User: The target is 2-amino-4-hydroxy-6-hydroxymethyldihydropteridine diphosphokinase from Synechococcales.

Target sequence: MDGPCRIDVGSSLADQPSSLAIALGANLGDPLATLIAVRPQLELLLRQFATSMACGGAAARWSPLFRTEPMGGPAGQPSYLNAVFLLEGCPPPLDVAIAAAAAQGLLTDLLALEQRFGRQRRERWGPRSLDLDLLWWGNLRLLTPELTLPHPRMLERSFVLVPLAALLCAGGQPPLRLSGREGWWE

Starting nanobody, numbered sequentially: QVQLQESGGGLVQAGGSLRLSCAASGSTSNINNMGWYRQAPGKQRELVAAIGKGGSKHYANSVKGRFTISRDNAANTVYLQMNSLKPEDTAVYYCNVIVLVTPTTADVYWGQGTQVTVSS

The two are predicted to dock like this:
């Protein structure tokens, strides 16, 4: 219908209010209930983060929720549910050291949120019921042992790319933003 | 540039089946994802199903268990098998492809759409 919509982490999103993106996934227990419950807590966490970055006007956007079938594994493995969260209007500080410390702090908070939603630590390698991945924050480039921004495999992963395209490109006008809780209710 | 040719839409009774096809042509070497969106009158366009180059499949919850997406990578063609159709499935169905341009850039292309009408 319309021409191509371009997803460009480095420039298109940065030319509108700088954005921060988080990928969500869950497949254990009741993943729908998990993601519905985490949504307001992630919004609160990111509102507090935005306030600390002096961008209290930042806006939350959510992709629809998608089922992702397991690949290559034994029959009967549970499907993932996946979505992407986008915080608009919160550019990283110009001072790279301050931005890096803030991103690391956010990663720590995301890991803590994962723990509250049933990531069991009985084994260091145990399964997680909730995965939260920081994908990018504006034009910030980081490479540390704990965090690489932008996430090195984000556009190679269909469970990130598909929700992201639905959020940004559904309807053919780039950038198109979906509203509300599309696809999240039964 | 990528061009998309859709086929397989039509009128069907509730409970029936249809199979949609979409062939991609042009600059197809970096097609990462292929899929289907739909738009009912007065509603926003929504994803129905998508399939990645490695075979990962994604579905909207509303079509779980009724629709099956598949892909022929050699033919650059995506298929949507739609079973147990309901009047709520009535919409224009759009083929969609996502082409990776760089590690941080992708282009999203749309077909012209094919009408699916499910009568009660």

All structures and binding effects here are inferred by computation, not observed.

Could N33M, Y59K, T105N and D107Y cost the binder some grip?

Advisor: Yes, the predicted grip loosens greatly. Originally, N33 hydrogen-bonds to target S158, Y59 and T105 rest against the target, and D107 forms a salt bridge with target R6. Tyrosine removes that negative charge, but with no reliable pose for the variant, no single substitution can be blamed.

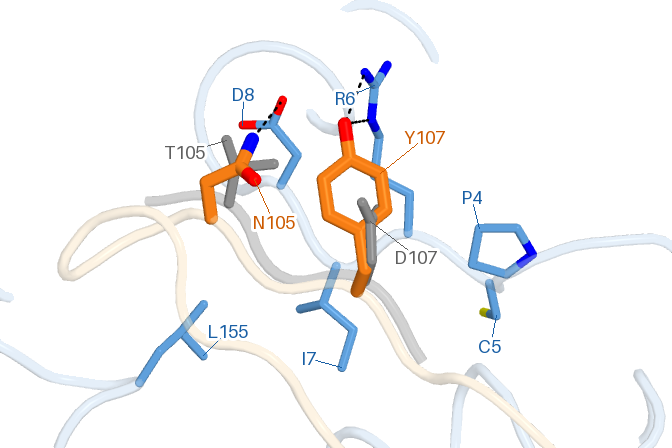
T105N and D107Y near target P4, R6 and D8, with old side chains gray, new ones orange and target residues blue. Dashes in these pictures mark polar contacts in a single prediction; some don't hold up in repeat predictions, and the text doesn't count them.

User: Which binds more tightly, the start or a variant with Y59L, P103N, T105V and A106G?

Advisor: The start, as modelled. L59 keeps the backbone hydrogen bond to target R67 but loses tyrosine's contact with target E69, a possible cause. V105 and G106 preserve their predecessors' contacts, while position 103 still only grazes the target.

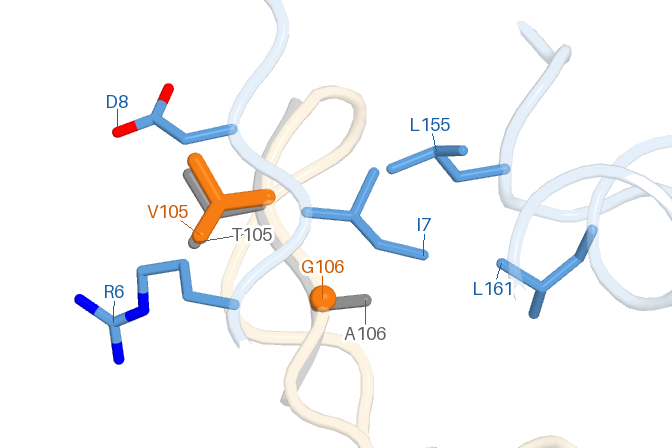
T105V and A106G beside target R6, I7 and D8.

User: What's the binding outcome of N32Y, G52S, Y59H and I98F?

Advisor: A large predicted reduction, with no dependable pose. Binder N32 and I98 both lean on target L161, so two aromatic replacements might crowd it, although the other substitutions could also contribute.

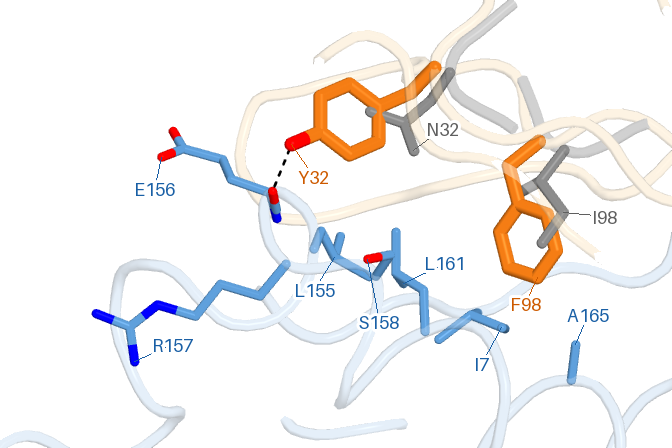
N32Y and I98F around target L155 and L161.

User: Tighter or looser after H58Q, T104A, D107Y and V108W?

Advisor: Much looser in the prediction, and the placement is uncertain. Binder H58 hydrogen-bonds to target T68 and nestles against target S158, F159 and V162. Glutamine may fill that space poorly, but the variant also gives up the salt bridge and adds bulk beside target C169.

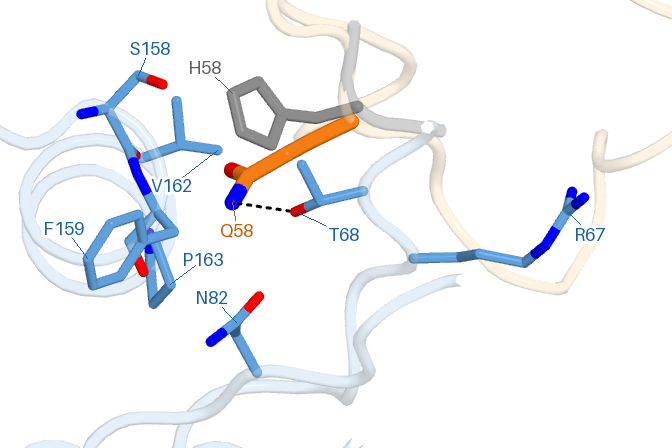
H58Q among target T68, S158, F159 and V162.

User: Could Y109A alone weaken the binder's hold?

Advisor: Yes, the modelled hold weakens sharply, leaving no convincing pose. Binder Y109 lies against target P4. Aromatic rings stack well on proline, and alanine's methyl group probably cannot replace that surface.

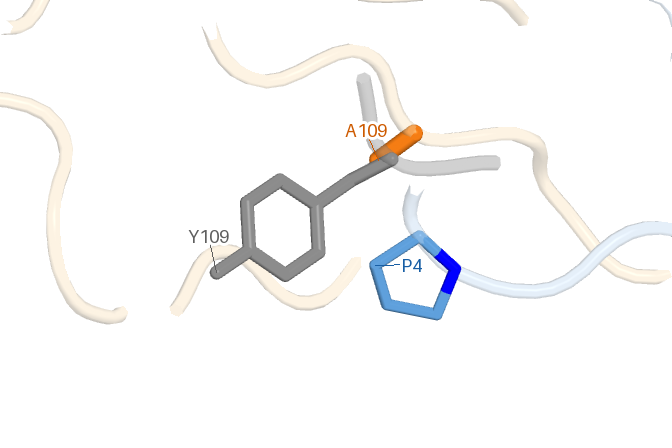
Y109A next to target P4.

User: Compare K53R with the working design: which binds more tightly?

Advisor: The K53R variant is predicted to, and it becomes the working design. Neither lysine nor arginine touches the target consistently, and binder T105 loses contact with target D8, so the contacts don't explain the gain.

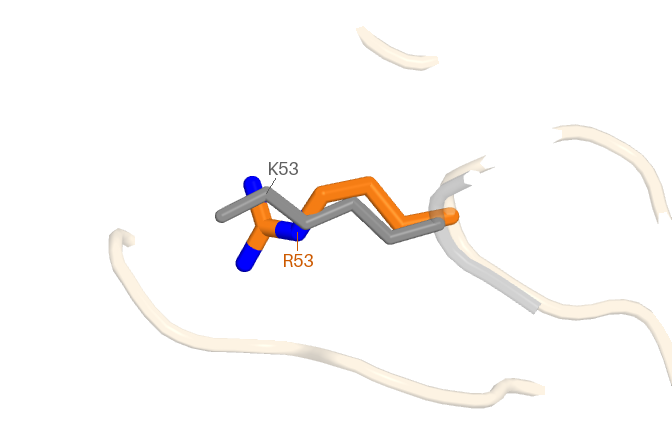
K53R, with no target residue near enough to draw.

User: What do N32F, Y59L, T104I and V108A do to binding?

Advisor: They greatly reduce it in the prediction, with no trustworthy pose. Binder T104 and V108 make backbone hydrogen bonds to target V9 and C5. Alanine would offer target I7 and C169 less hydrophobic surface than valine does, one of several possible causes.

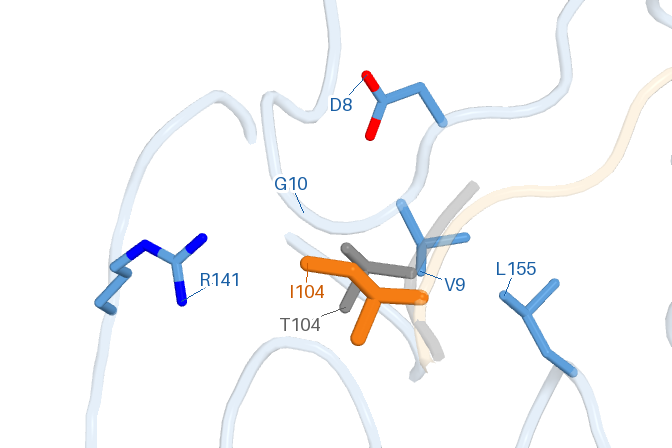
T104I near target D8, V9 and G10.

User: Tighter or looser with just V108H?

Advisor: Far looser, as computed. Valine fits against the nonpolar side chains of target I7 and C169. A polar ring plausibly suits that spot badly, though the variant cannot be placed well enough to tell.

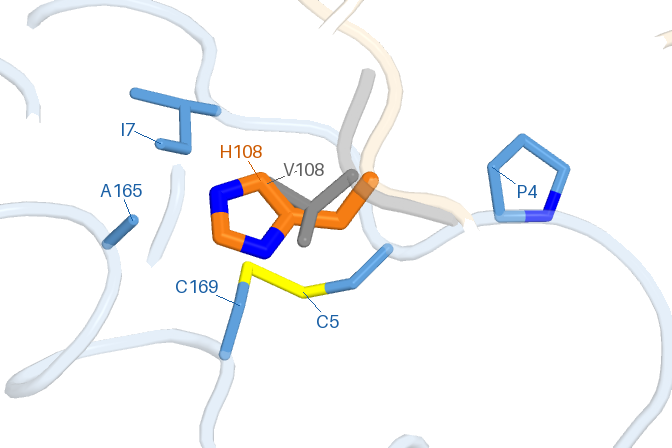
V108H laid onto the earlier pose, near target C5, I7 and C169.

User: Could S56N cost some grip?

Advisor: Yes, the predicted grip loosens. Serine only brushes target T68, M71 and S158, whereas the longer asparagine settles against M71. Contacts also appear elsewhere, so the loss has no evident structural explanation.

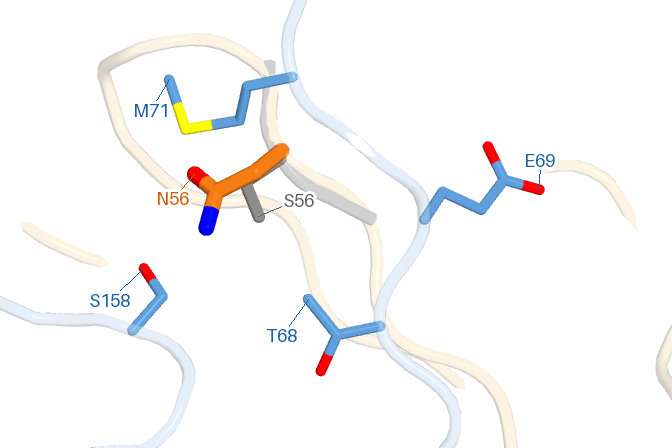
S56N near target T68, M71 and S158.

User: Which binds more tightly, the working design or a variant with Y59F, T105V, A106F and V108T?

Advisor: The variant, by prediction, so all four carry forward. F106 keeps the backbone bond to target I7 and adds contacts with target I7, L155, L161, L164 and A165, a hydrophobic patch that alanine leaves unfilled. That is the likeliest source of the gain, though it isn't isolated. F59 preserves tyrosine's contacts, V105 regains target D8, and T108 keeps target C169 but loses I7.

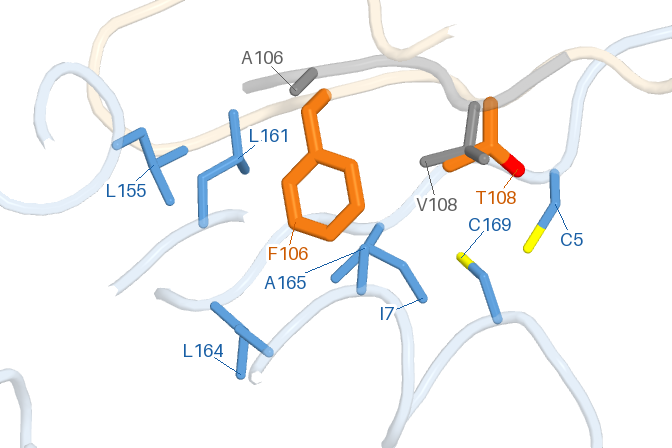
A106F and V108T among target I7, L155, L161, L164, A165 and C169.

User: What's the outcome of N32Q, N33S, S56N and T108L?

Advisor: A predicted improvement, giving a new working design. L108 keeps the backbone bond to target C5 and the contact with target C169, where a hydrophobic side chain may suit better than threonine. Q32 eases away from target L161, and S33 loses the hydrogen bond to target S158, while binder H58 gains one. N56 again meets target M71; since it hurts alone, it may simply be a passenger here.

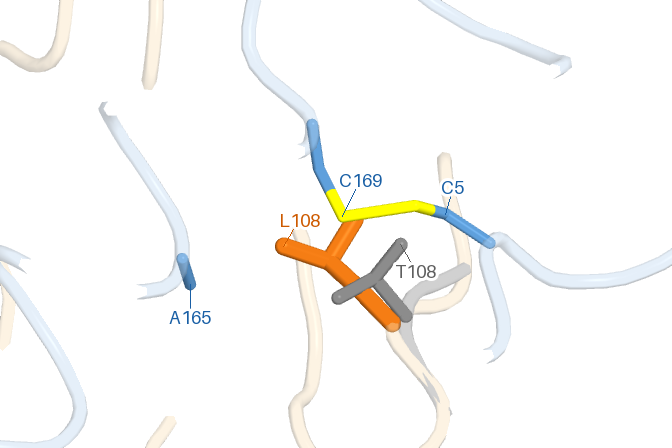
T108L beside target C5, A165 and C169.

User: Tighter or looser after F59L?

Advisor: Looser, as modelled. Both residues bond to the backbone of target R67 and touch target E69, so the contacts offer little explanation. A flat ring may cover that surface better or support the binder's own strand.

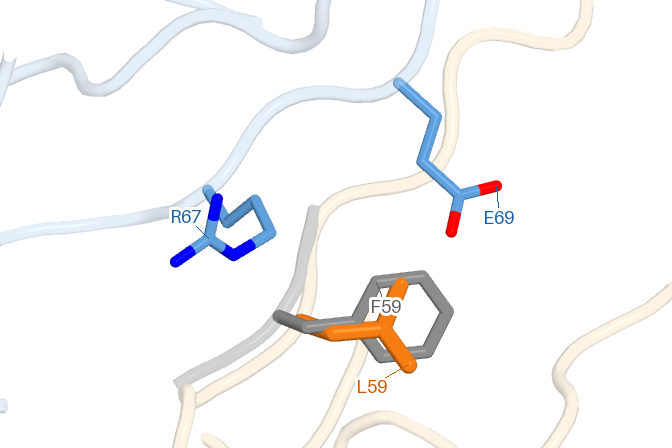
F59L beside target R67 and E69.

User: Could L108I loosen the grip?

Advisor: Yes, it is expected to. Isoleucine retains the contacts with target C5 and C169 and adds target A165, while binder K64 parts from target R67. Branching next to the backbone may fit less comfortably, but the contacts don't settle it.

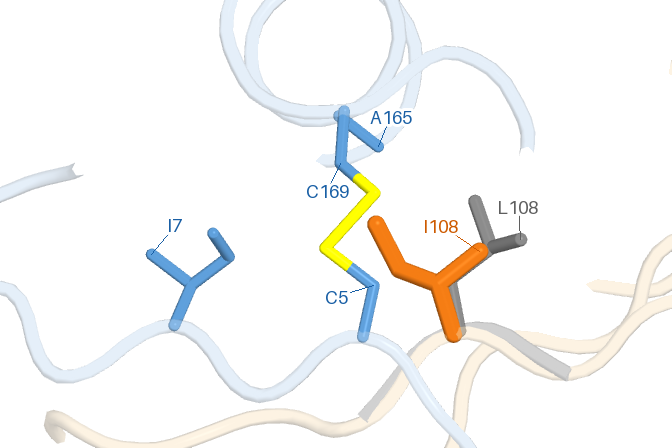
L108I among target C5, I7, A165 and C169.

User: Compare a variant carrying A50T, F59L, L100Y and P103A with the working design: which holds tighter?

Advisor: The working design, by a wide predicted margin. The binder shifts: position 50 leaves target V162, position 59 leaves target R67 and E69, and binder Y37 and N56 lose target A166 and M71. Y100 still meets target L155, which A103 only skims. F59L is unfavorable alone, and threonine may be too large for alanine's space.

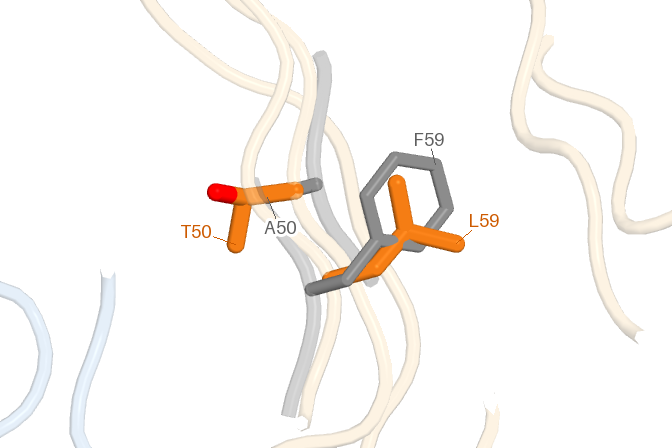
F59L and A50T, with the old binder laid onto the new pose and no target residue near enough to draw.

User: How does binding fare with A50R, F59H, I98L and T104S?

Advisor: It is predicted to fall steeply, with no credible pose. A50R puts a long, charged side chain where a methyl group meets target V162, and T104S trims a residue touching target V9, P150 and M154. Either could hurt, as could the other two substitutions.

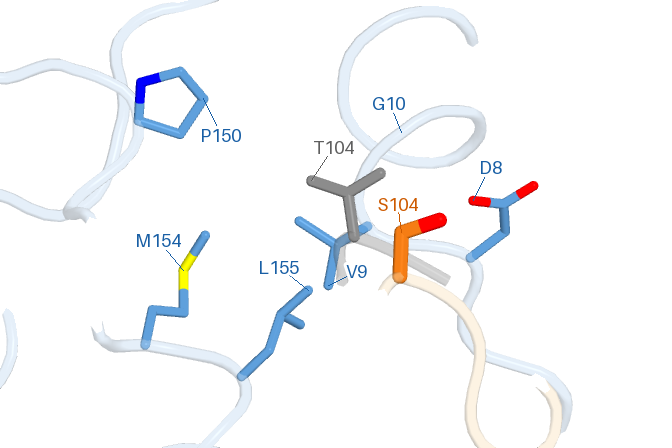
T104S near target V9, P150 and M154.

User: Tighter or looser after G54S, K57Y, I98P and F106L?

Advisor: Much looser, the prediction suggests, and the pose is unresolved. Proline could distort the binder strand that presents I98 to target L161, and leucine may underfill the patch around binder F106. The substitutions near target M71 and E69 cannot be separated from these.

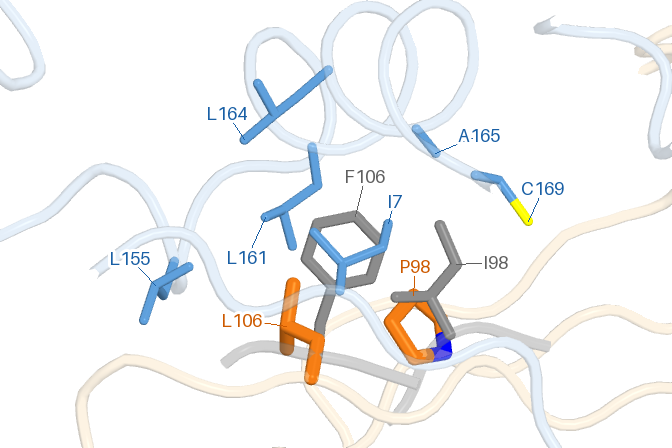
F106L and I98P near target I7, L161 and L164.

User: Which design is best overall?

Advisor: The working design, carrying N32Q, N33S, K53R, S56N, Y59F, T105V, A106F and V108L. It is predicted to bind far better than the start, with a confidently modelled interface.

Final sequence: QVQLQESGGGLVQAGGSLRLSCAASGSTSNIQSMGWYRQAPGKQRELVAAIGRGGNKHFANSVKGRFTISRDNAANTVYLQMNSLKPEDTAVYYCNVIVLVTPTVFDLYWGQGTQVTVSS

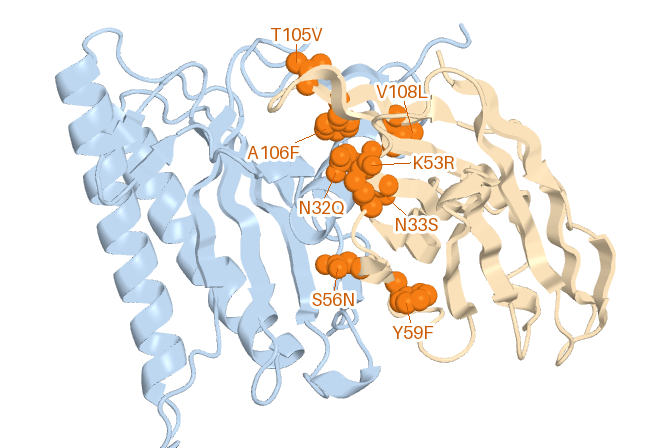
The final complex, with the target pale blue, the binder pale orange and substituted side chains as orange spheres.

User: What does this target want from a binder?

Advisor: The predictions favor two stretches of backbone pairing: binder 104, 106 and 108 with target V9, I7 and C5, and binder 57 and 59 with target E69 and R67. Along them, they favor an aromatic ring over leucine at 59, leucine over isoleucine at 108, and tyrosine at 109 against target P4. Phenylalanine at 106 appears to suit the hydrophobic patch.

Grouped substitutions suggest, less firmly, keeping the binder's small A50, hydrogen-bonding H58, aliphatic I98, snug T104 and acidic D107. The predictions argue against histidine at 108, against trimming 109 to alanine, and against assuming that extra contacts mean tighter binding.